Interviewer: How does a binder cover a patch of aromatic and aliphatic side chains with only a few charges to steer by? That is the problem posed by this site on a SpoIIAA-like protein from Paracoccaceae.

The target sequence is: MSCIYTEDKSLPVAEIQVLGRVTEHDMDEILPKLEAFIEKHGTIRIVEVIERFEGFDPTTVLDGVKFDIKHLRNVSHAAVVSDIPWIGFMTRAASTVMPLTVRTFAMSDLEAARAWARAPGA

The starting minibinder, 75 residues long, is: MTVRERVLRAAAASFPLNALAALYLENRGDPEEALEERYPEYADLSEEDKEEMLRNARIAAPEIEELIEELEEEE

In silico complex, binder last:
């Protein structure tokens, strides 16, 4: 398993850590949990930690986009944490057209990203 | 808004790989001019990073096109 899902115990904050290849199995495990978390809170915030990215099963793209069509409005803030240059670049580029607040962080700033997700302000 | 526009916007607003694939599709498989024009930081990526980025986009983009076709048939 190369993707890890965790939830904050009291706040509507979920964390997804990518530590290798993004597989269909990972998506099958994570997306239902994230959907249930959204149903519980209505609107959530997400921390995505992309420490290592070793490719993806192509079908995970279809699953992810379907999920986003349905649920992106239920995410108000996203912290994307990675030292991988094209991921940080692409996140910042995409954020200019997103309806949600997105920030990028280096891996050395992981705790700042988690703190921001827990208390983002406006 | 068309199904295509809706799907591409959702992809662009999600995981960085999906956003990249959406841009790839919007530019008919040649996104570099748009990237350079909109985002000066693109030029600072190494050629290896650019190649990896575009390789992943080429793998992801057909899945997004397949989703668009599927949804268009569900009118």
């Amino acid at each position: 398993m190369s993707c890890i899902y965790t939830e904050d115990k009291s706040l509507p904050v979920a964390e997804i850590q990518v530590l290798g290849r993004v597989t269909e199995h990972d998506m099958d495990e994570i997306l239902p949990k994230l959907e249930a978390f959204i149903e519980k809170h209505g609107t959530i915030r997400i921390v995505e930690v992309i420490e290592r990215f070793e490719g993806f099963d192509p079908t995970t793209v279809l699953d992810g986009v379907k999920f986003d069509i349905k649920h992106l409005r239920n995410v108000s803030h996203a912290a994307v944490v990675s030292d991988i240059p094209w991921i940080g670049f692409m996140t910042r580029a995409a954020s200019t057209v997103m309806p949600l607040t997105v920030r990028t962080f280096a891996m050395s700033d992981l705790e700042a990203a988690r703190a921001w997700a827990r208390a983002p302000g406006a | 808004m068309t199904v295509r526009e809706r799907v591409l916007r959702a992809a662009a607003a999600s995981f960085p790989l999906n956003a990249l694939a959406a841009l790839y599709l919007e530019n008919r498989g040649d996104p570099e001019e748009a990237l350079e024009e909109r985002y000066p930081e693109y030029a600072d990526l190494s050629e290896e990073d650019k190649e990896e980025m575009l390789r992943n986009a080429r793998i992801a983009a057909p899945e997004i096109e397949e989703l668009i076709e599927e949804l268009e048939e569900e009118e």

Designer: Such a surface generally calls for matching shapes that exclude water while leaving polar groups a partner. Every structure and outcome here is computed, and none is measured.

Interviewer: Substituted residues are always the binder's, and those they touch are the target's. Take Y39M+D49V+E52K+L71F. Y39 rests on the target's F89 and A93, D49 meets P85, E52 hydrogen-bonds to W86, and L71 grazes I69. What happens?

Designer: Computed binding goes down sharply, and no reliable complex emerges. Losing the bond to W86 may contribute, but the substitutions cannot be judged separately.

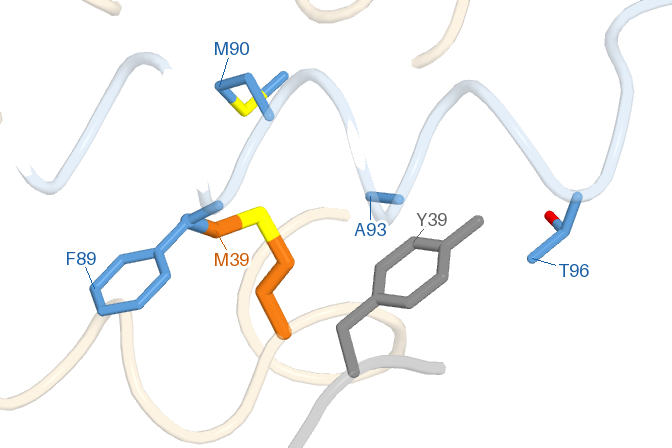
Y39M near target F89, M90, A93 and T96, with the old side chain gray, the new one orange and target residues blue. These views use one predicted model apiece and draw its polar contacts as dashes; the discussion ignores those that don't recur across predictions.

Interviewer: What about N18F+A19I+Y42L? N18 touches the target's V65, A19 brushes M90 and A94, and Y42 lies against F89.

Designer: The modelled interaction gets weaker. F18 meets V61, I19 reaches A94 and L42 keeps F89, but the binder's A11, P16 and L35 lose contacts. Added bulk in helix 2 may hold the surfaces apart.

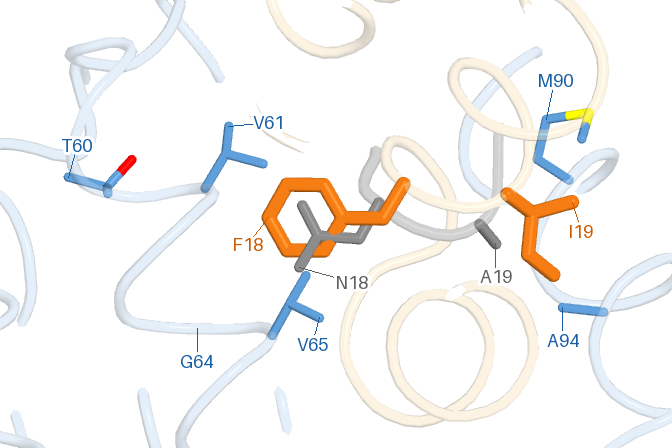
N18F+A19I beside target V61, V65, M90 and A94.

Interviewer: And A11L+F15R+L35F+D49A? A11 contacts the target's V65, F15 sits on I50 and F53, L35 on F89, and D49 on P85.

Designer: This mutant is predicted to bind far more weakly, with no dependable placement. A charged arginine facing hydrophobic residues is one plausible cause.

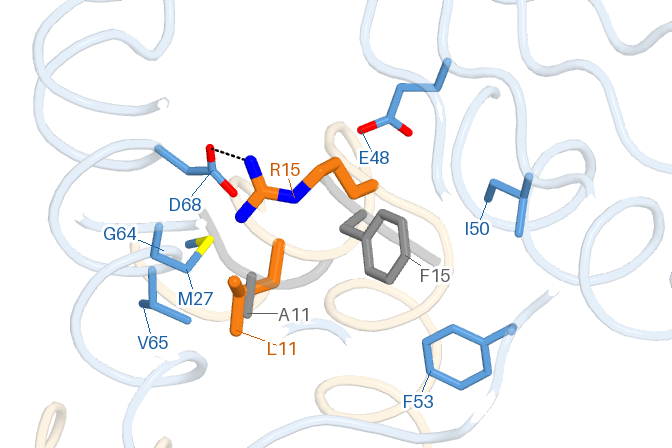
A11L+F15R with target I50, F53, V65 and D68.

Interviewer: F15I+Y39F+I59Q+E70Y revisits F15 and Y39. I59 touches the target's F56 and P58, while E70 forms a salt bridge with K66.

Designer: Computed binding is about unchanged, so the starting design remains the baseline. I15 only skims E48, F39 keeps F89 and A93, Q59 keeps F56, and Y70 has no lasting partner. The salt bridge seems dispensable.

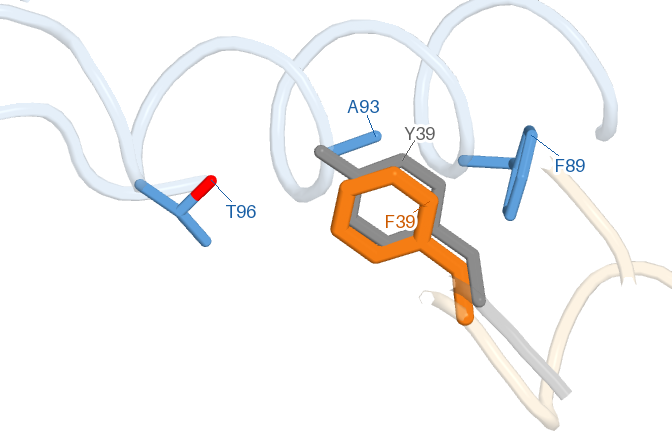
Y39F beside target F89, A93 and T96.

Interviewer: What does E52R do alone? That glutamate in helix 5 both leans on the target's W86 and hydrogen-bonds to it.

Designer: The modelled interaction gets much weaker, leaving no trustworthy arrangement. A carboxylate can accept a hydrogen bond from tryptophan's ring NH, whereas arginine's positive group cannot, which probably explains the loss.

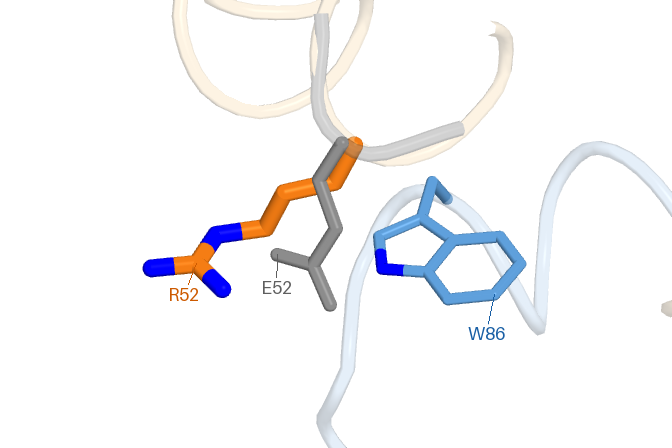
E52R next to target W86.

Interviewer: R38H+E52Y+N56K puts tyrosine there. R38 has no regular partner, and N56 lies against the target's F56.

Designer: Computed binding goes down steeply, and the binder's position is uncertain. Tyrosine may fail to reproduce glutamate's bond to W86, though the other substitutions could share the blame.

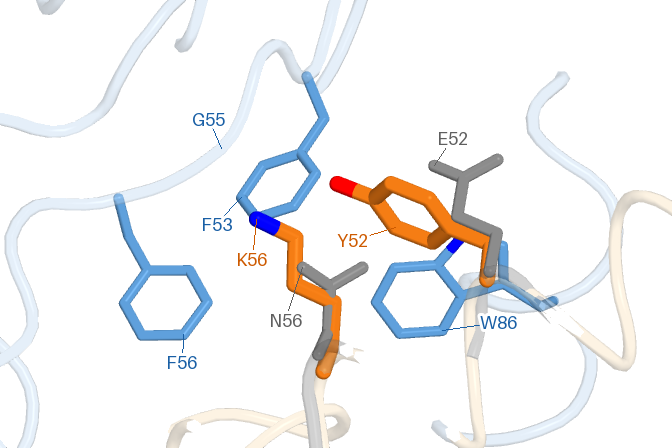
E52Y+N56K laid onto the earlier design's pose, near target F53, F56 and W86.

Interviewer: How about A13M+F15I+A60I? A13 meets the target's L72 and M98, F15 covers I50 and F53, and A60 touches F56 and V61.

Designer: It is predicted to bind more weakly. M13 reaches L72, P99 and L100, I15 grazes E48, and I60 keeps alanine's partners. The binder's A11, L20 and I59 lose contacts, so the enlarged side chains may shift the fit.

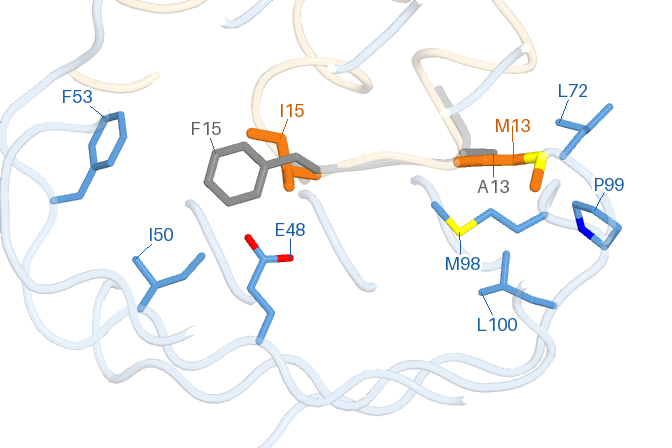
A13M+F15I among target I50, F53, L72, M98 and L100.

Interviewer: N18G removes a helix 2 side chain that touches the target's V65. What follows?

Designer: The modelled interaction holds roughly steady, and the baseline stays. G18 makes no persistent contact, while gains and losses elsewhere may cancel. The asparagine apparently contributes little.

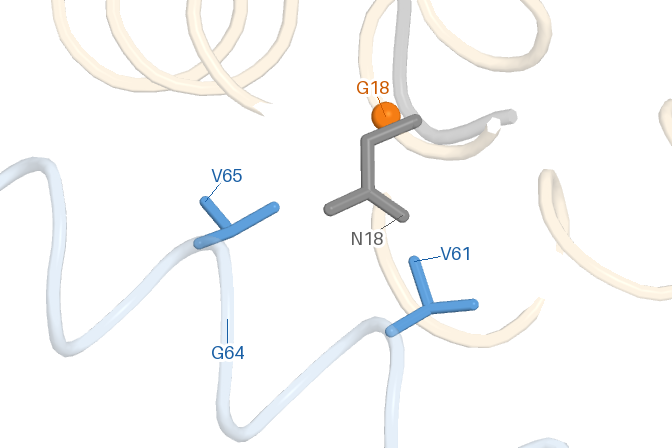
N18G near target V61, G64 and V65.

Interviewer: L20A shortens a side chain on the same helix, one resting on the target's W86 and M90.

Designer: Computed binding goes up, and this mutant becomes the baseline. A20 still touches M90, and the binder's A19 and L23 now settle against it too. The smaller residue probably lets helix 2 fit more closely around that methionine.

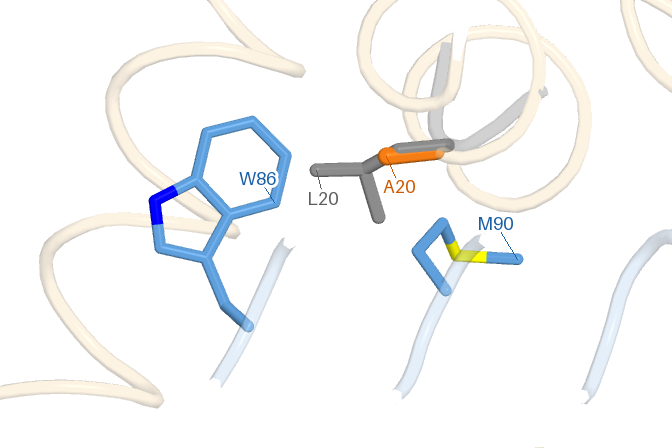
L20A beside target W86 and M90.

Interviewer: On that baseline comes R9L+S14G+L17I+L23F. R9 has no stable contact, S14 hydrogen-bonds to the target's D68, L17 touches F56, and L23 touches M90.

Designer: The mutant is predicted to bind more tightly, and all four substitutions carry forward. L9 finds V97, G14 brushes D68, I17 spans F53 and F56, and F23 covers M90, A93 and A94. The binder's Y39 also gains hydrogen bonds to T96 and the backbone of A93. Broader hydrophobic coverage likely helps, though no single substitution can claim the gain.

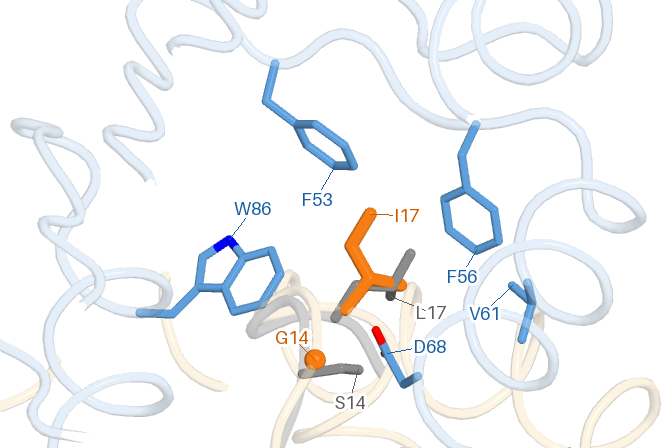
S14G+L17I with target F53, F56 and D68.

Interviewer: What of L25V, at a helix 2 position without steady target contact?

Designer: Computed binding stays about level, so it is not kept. V25 finds no partner either, which suggests this position lies outside the interface.

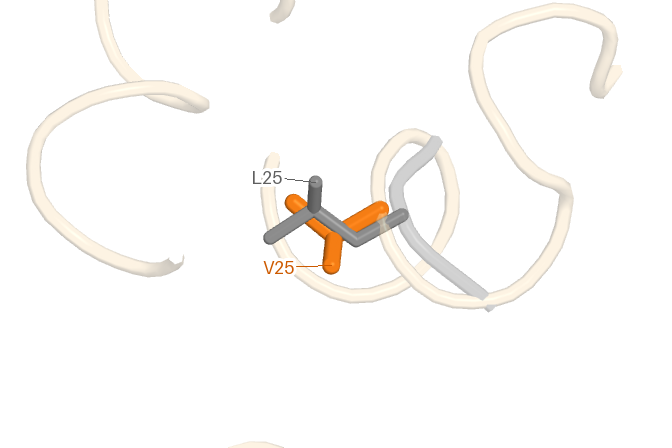
L25V, with no target residue close enough to draw.

Interviewer: Consider A11D+F23Y+I64E+L71Q. A11 touches the target's V65, F23 covers M90, A93 and A94, I64 meets V61 and V65, and L71 skims I69.

Designer: The modelled interaction gets far weaker, with no convincing complex. Placing carboxylates against valines is probably costly, since they would shed water without gaining a polar partner. The tyrosine's own effect is unresolved.

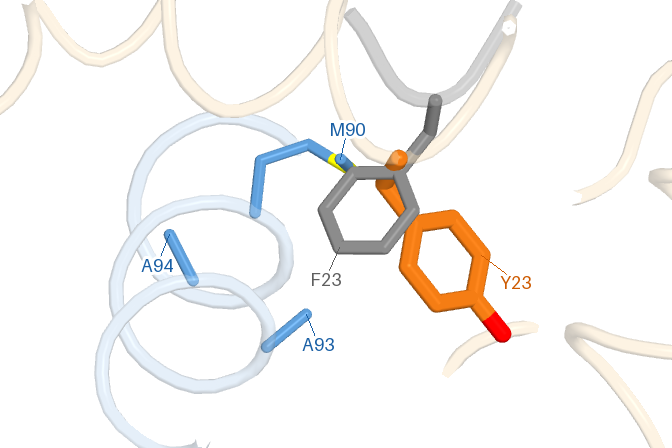
F23Y beside target M90, A93 and A94.

Interviewer: And F15G+R38E+E63V? By now F15 only brushes the target's E48 and D68, R38 grazes T96 and V97, and E63 lies on P58 and V61.

Designer: The modelled interaction gets stronger, making this the new baseline. G15 and E38 have no steady partners, V63 adds L62 to P58 and V61, and the binder's P16 gains M90. Valine plausibly suits that nonpolar patch better than glutamate, although its contribution is not isolated.

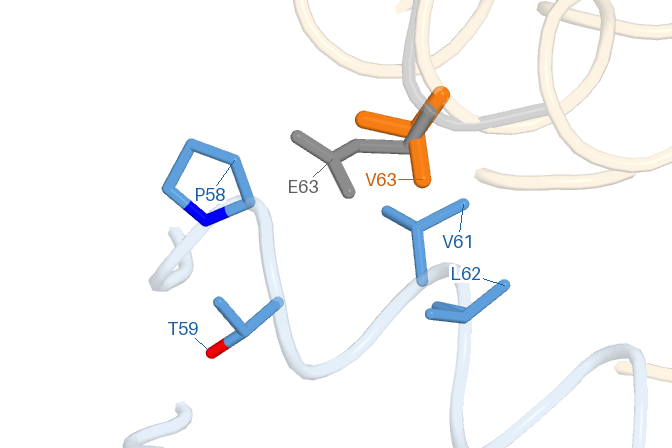
E63V near target P58, V61 and L62.

Interviewer: How does V3I+G14R+I17V+A19G fare? V3 has no regular contact, G14 makes a backbone hydrogen bond to the target's D68, I17 meets F53 and F56, and A19 meets M90.

Designer: Computed binding goes down a long way, even though R14 keeps the backbone bond and adds a salt bridge to D68. I3 stays unengaged, V17 retains its partners, G19 hardly reaches M90, and the binder's F23, Y39 and N56 lose contacts. Looser packing may outweigh the new charge pair.

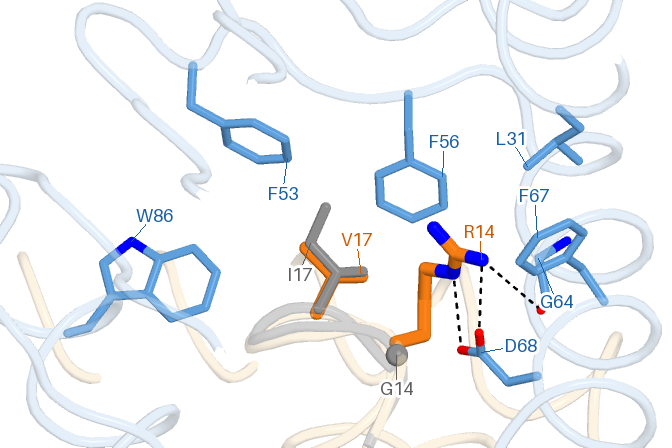
G14R+I17V with target F53, F56, G64 and D68.

Interviewer: Take A19T+L35A+M53L+I64R. A19 touches the target's M90, L35 touches F89, M53 lies on W86 and M90, and I64 on V61 and V65.

Designer: It is predicted to bind much more weakly and cannot be placed reliably. Several hydrophobic contacts change together. Charge at binder position 64 is again a suspect, without being proven responsible.

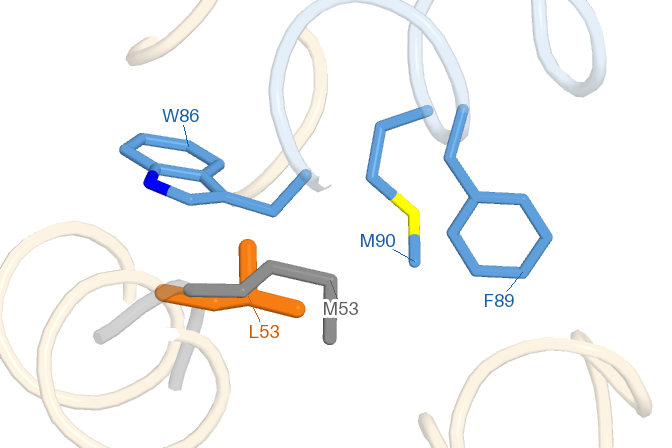
M53L among target W86, F89 and M90.

Interviewer: What about E41D+D49I+I59W? E41 leans on the target's F89 and forms a salt bridge with R92, D49 meets P85, and I59 meets F56 and P58.

Designer: Computed binding goes down heavily, with no clear arrangement to inspect. Tryptophan might crowd its neighbours, or the shorter aspartate might miss R92, but both are conjecture.

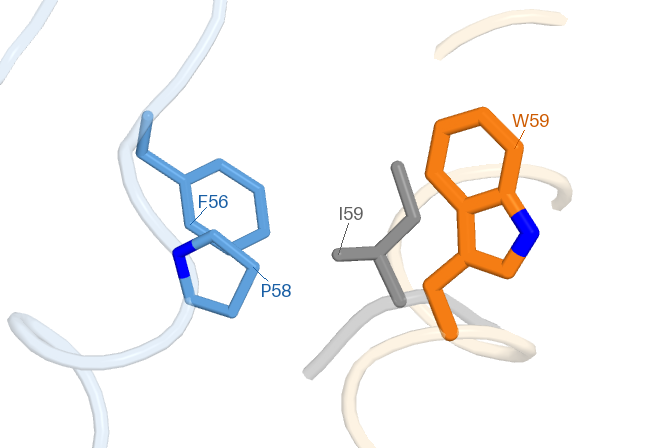
I59W laid onto the earlier design's pose, beside target F56 and P58.

Interviewer: In L9M+G14M+Y39M, L9 currently touches the target's L72 and G14 bonds to D68. Y39 lies against F89, A93 and T96, hydrogen-bonding to the latter two.

Designer: Here the modelled interaction gets much weaker. M9 skims V97, M14 rests on G64 and D68, and M39 meets F89, R92 and A93. The hydrogen bonds from binder positions 14 and 39 are gone, and nonpolar contact probably cannot replace them.

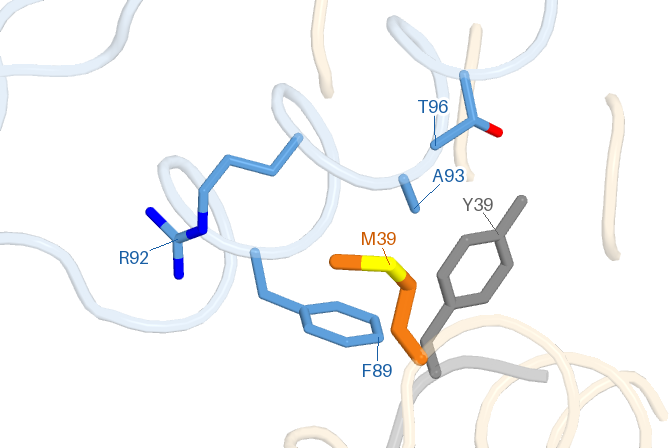
Y39M near target F89, R92, A93 and T96.

Interviewer: And I17F+Y24V+E52A? I17 sits on the target's F53 and F56, Y24 has no steady partner, and E52 bonds to W86.

Designer: This one is predicted to bind far more weakly. F17 now meets I50, F53, W86 and I87, V24 remains unengaged, and A52 scarcely reaches W86. The binder's F23 loses M90 and A93. Both the missing hydrogen bond and a displaced helix 2 could contribute.

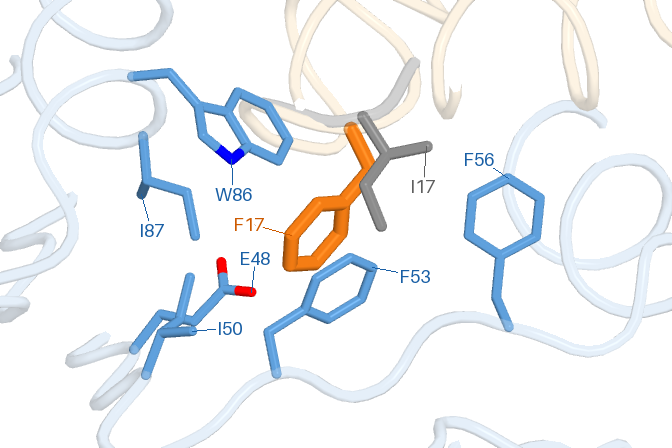
I17F among target I50, F53, F56, W86 and I87.

Interviewer: What happens with G14R+G15F+Y42F+V63A? G14 bonds to the target's D68, G15 has no lasting contact, Y42 touches F89, and V63 covers P58, V61 and L62.

Designer: Computed binding goes down greatly. R14 forms salt bridges with E48 and D68, F15 makes only glancing contacts, F42 keeps F89, and A63 retains just V61. The binder's F23 and I59 also lose contacts, so added charge pairs again seem unable to offset poorer packing.

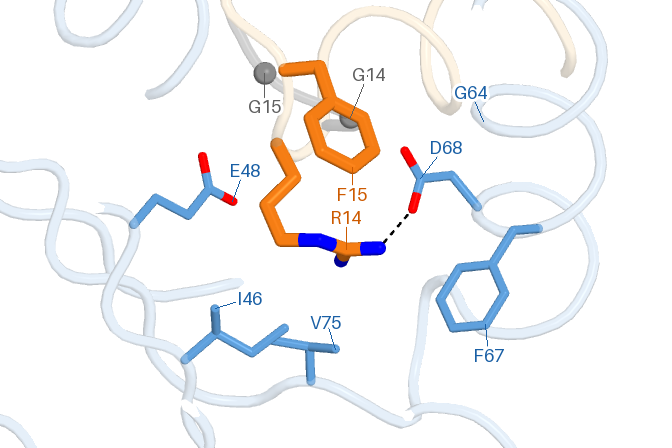
G14R+G15F near target I46, E48, G64 and D68.

Interviewer: Which design comes out best overall?

Designer: The one carrying L20A, R9L+S14G+L17I+L23F and F15G+R38E+E63V, which is predicted to bind far more tightly than the start.

Its sequence is: MTVRERVLLAAAAGGPINAAAAFYLENRGDPEEALEEEYPEYADLSEEDKEEMLRNARIAAPVIEELIEELEEEE

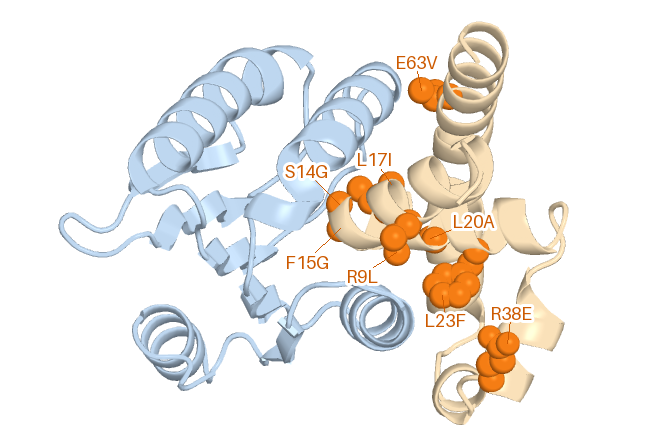
The whole final complex, with the target pale blue, the binder pale orange and side chains that differ from the start as orange spheres.

Interviewer: So what does this target want from a binder?

Designer: The predictions favor a close hydrophobic fit secured by a few hydrogen bonds. The clearest evidence, from single substitutions, supports glutamate at binder position 52 for the target's W86, and a small alanine at 20 against M90.

The combined mutants suggest the rest. They favor isoleucine at 17 against the target's F53 and F56, phenylalanine at 23 over M90, A93 and A94, and tyrosine at 39 bonding to A93 and T96. Branched nonpolar residues at 63 and 64 suit the target helix around V61, and glycines at 14 and 15 are accommodated near D68.

The predictions argue against replacing the binder's E52, putting charges against the target's valines, enlarging side chains where the fit is already close, and trading packing for extra salt bridges.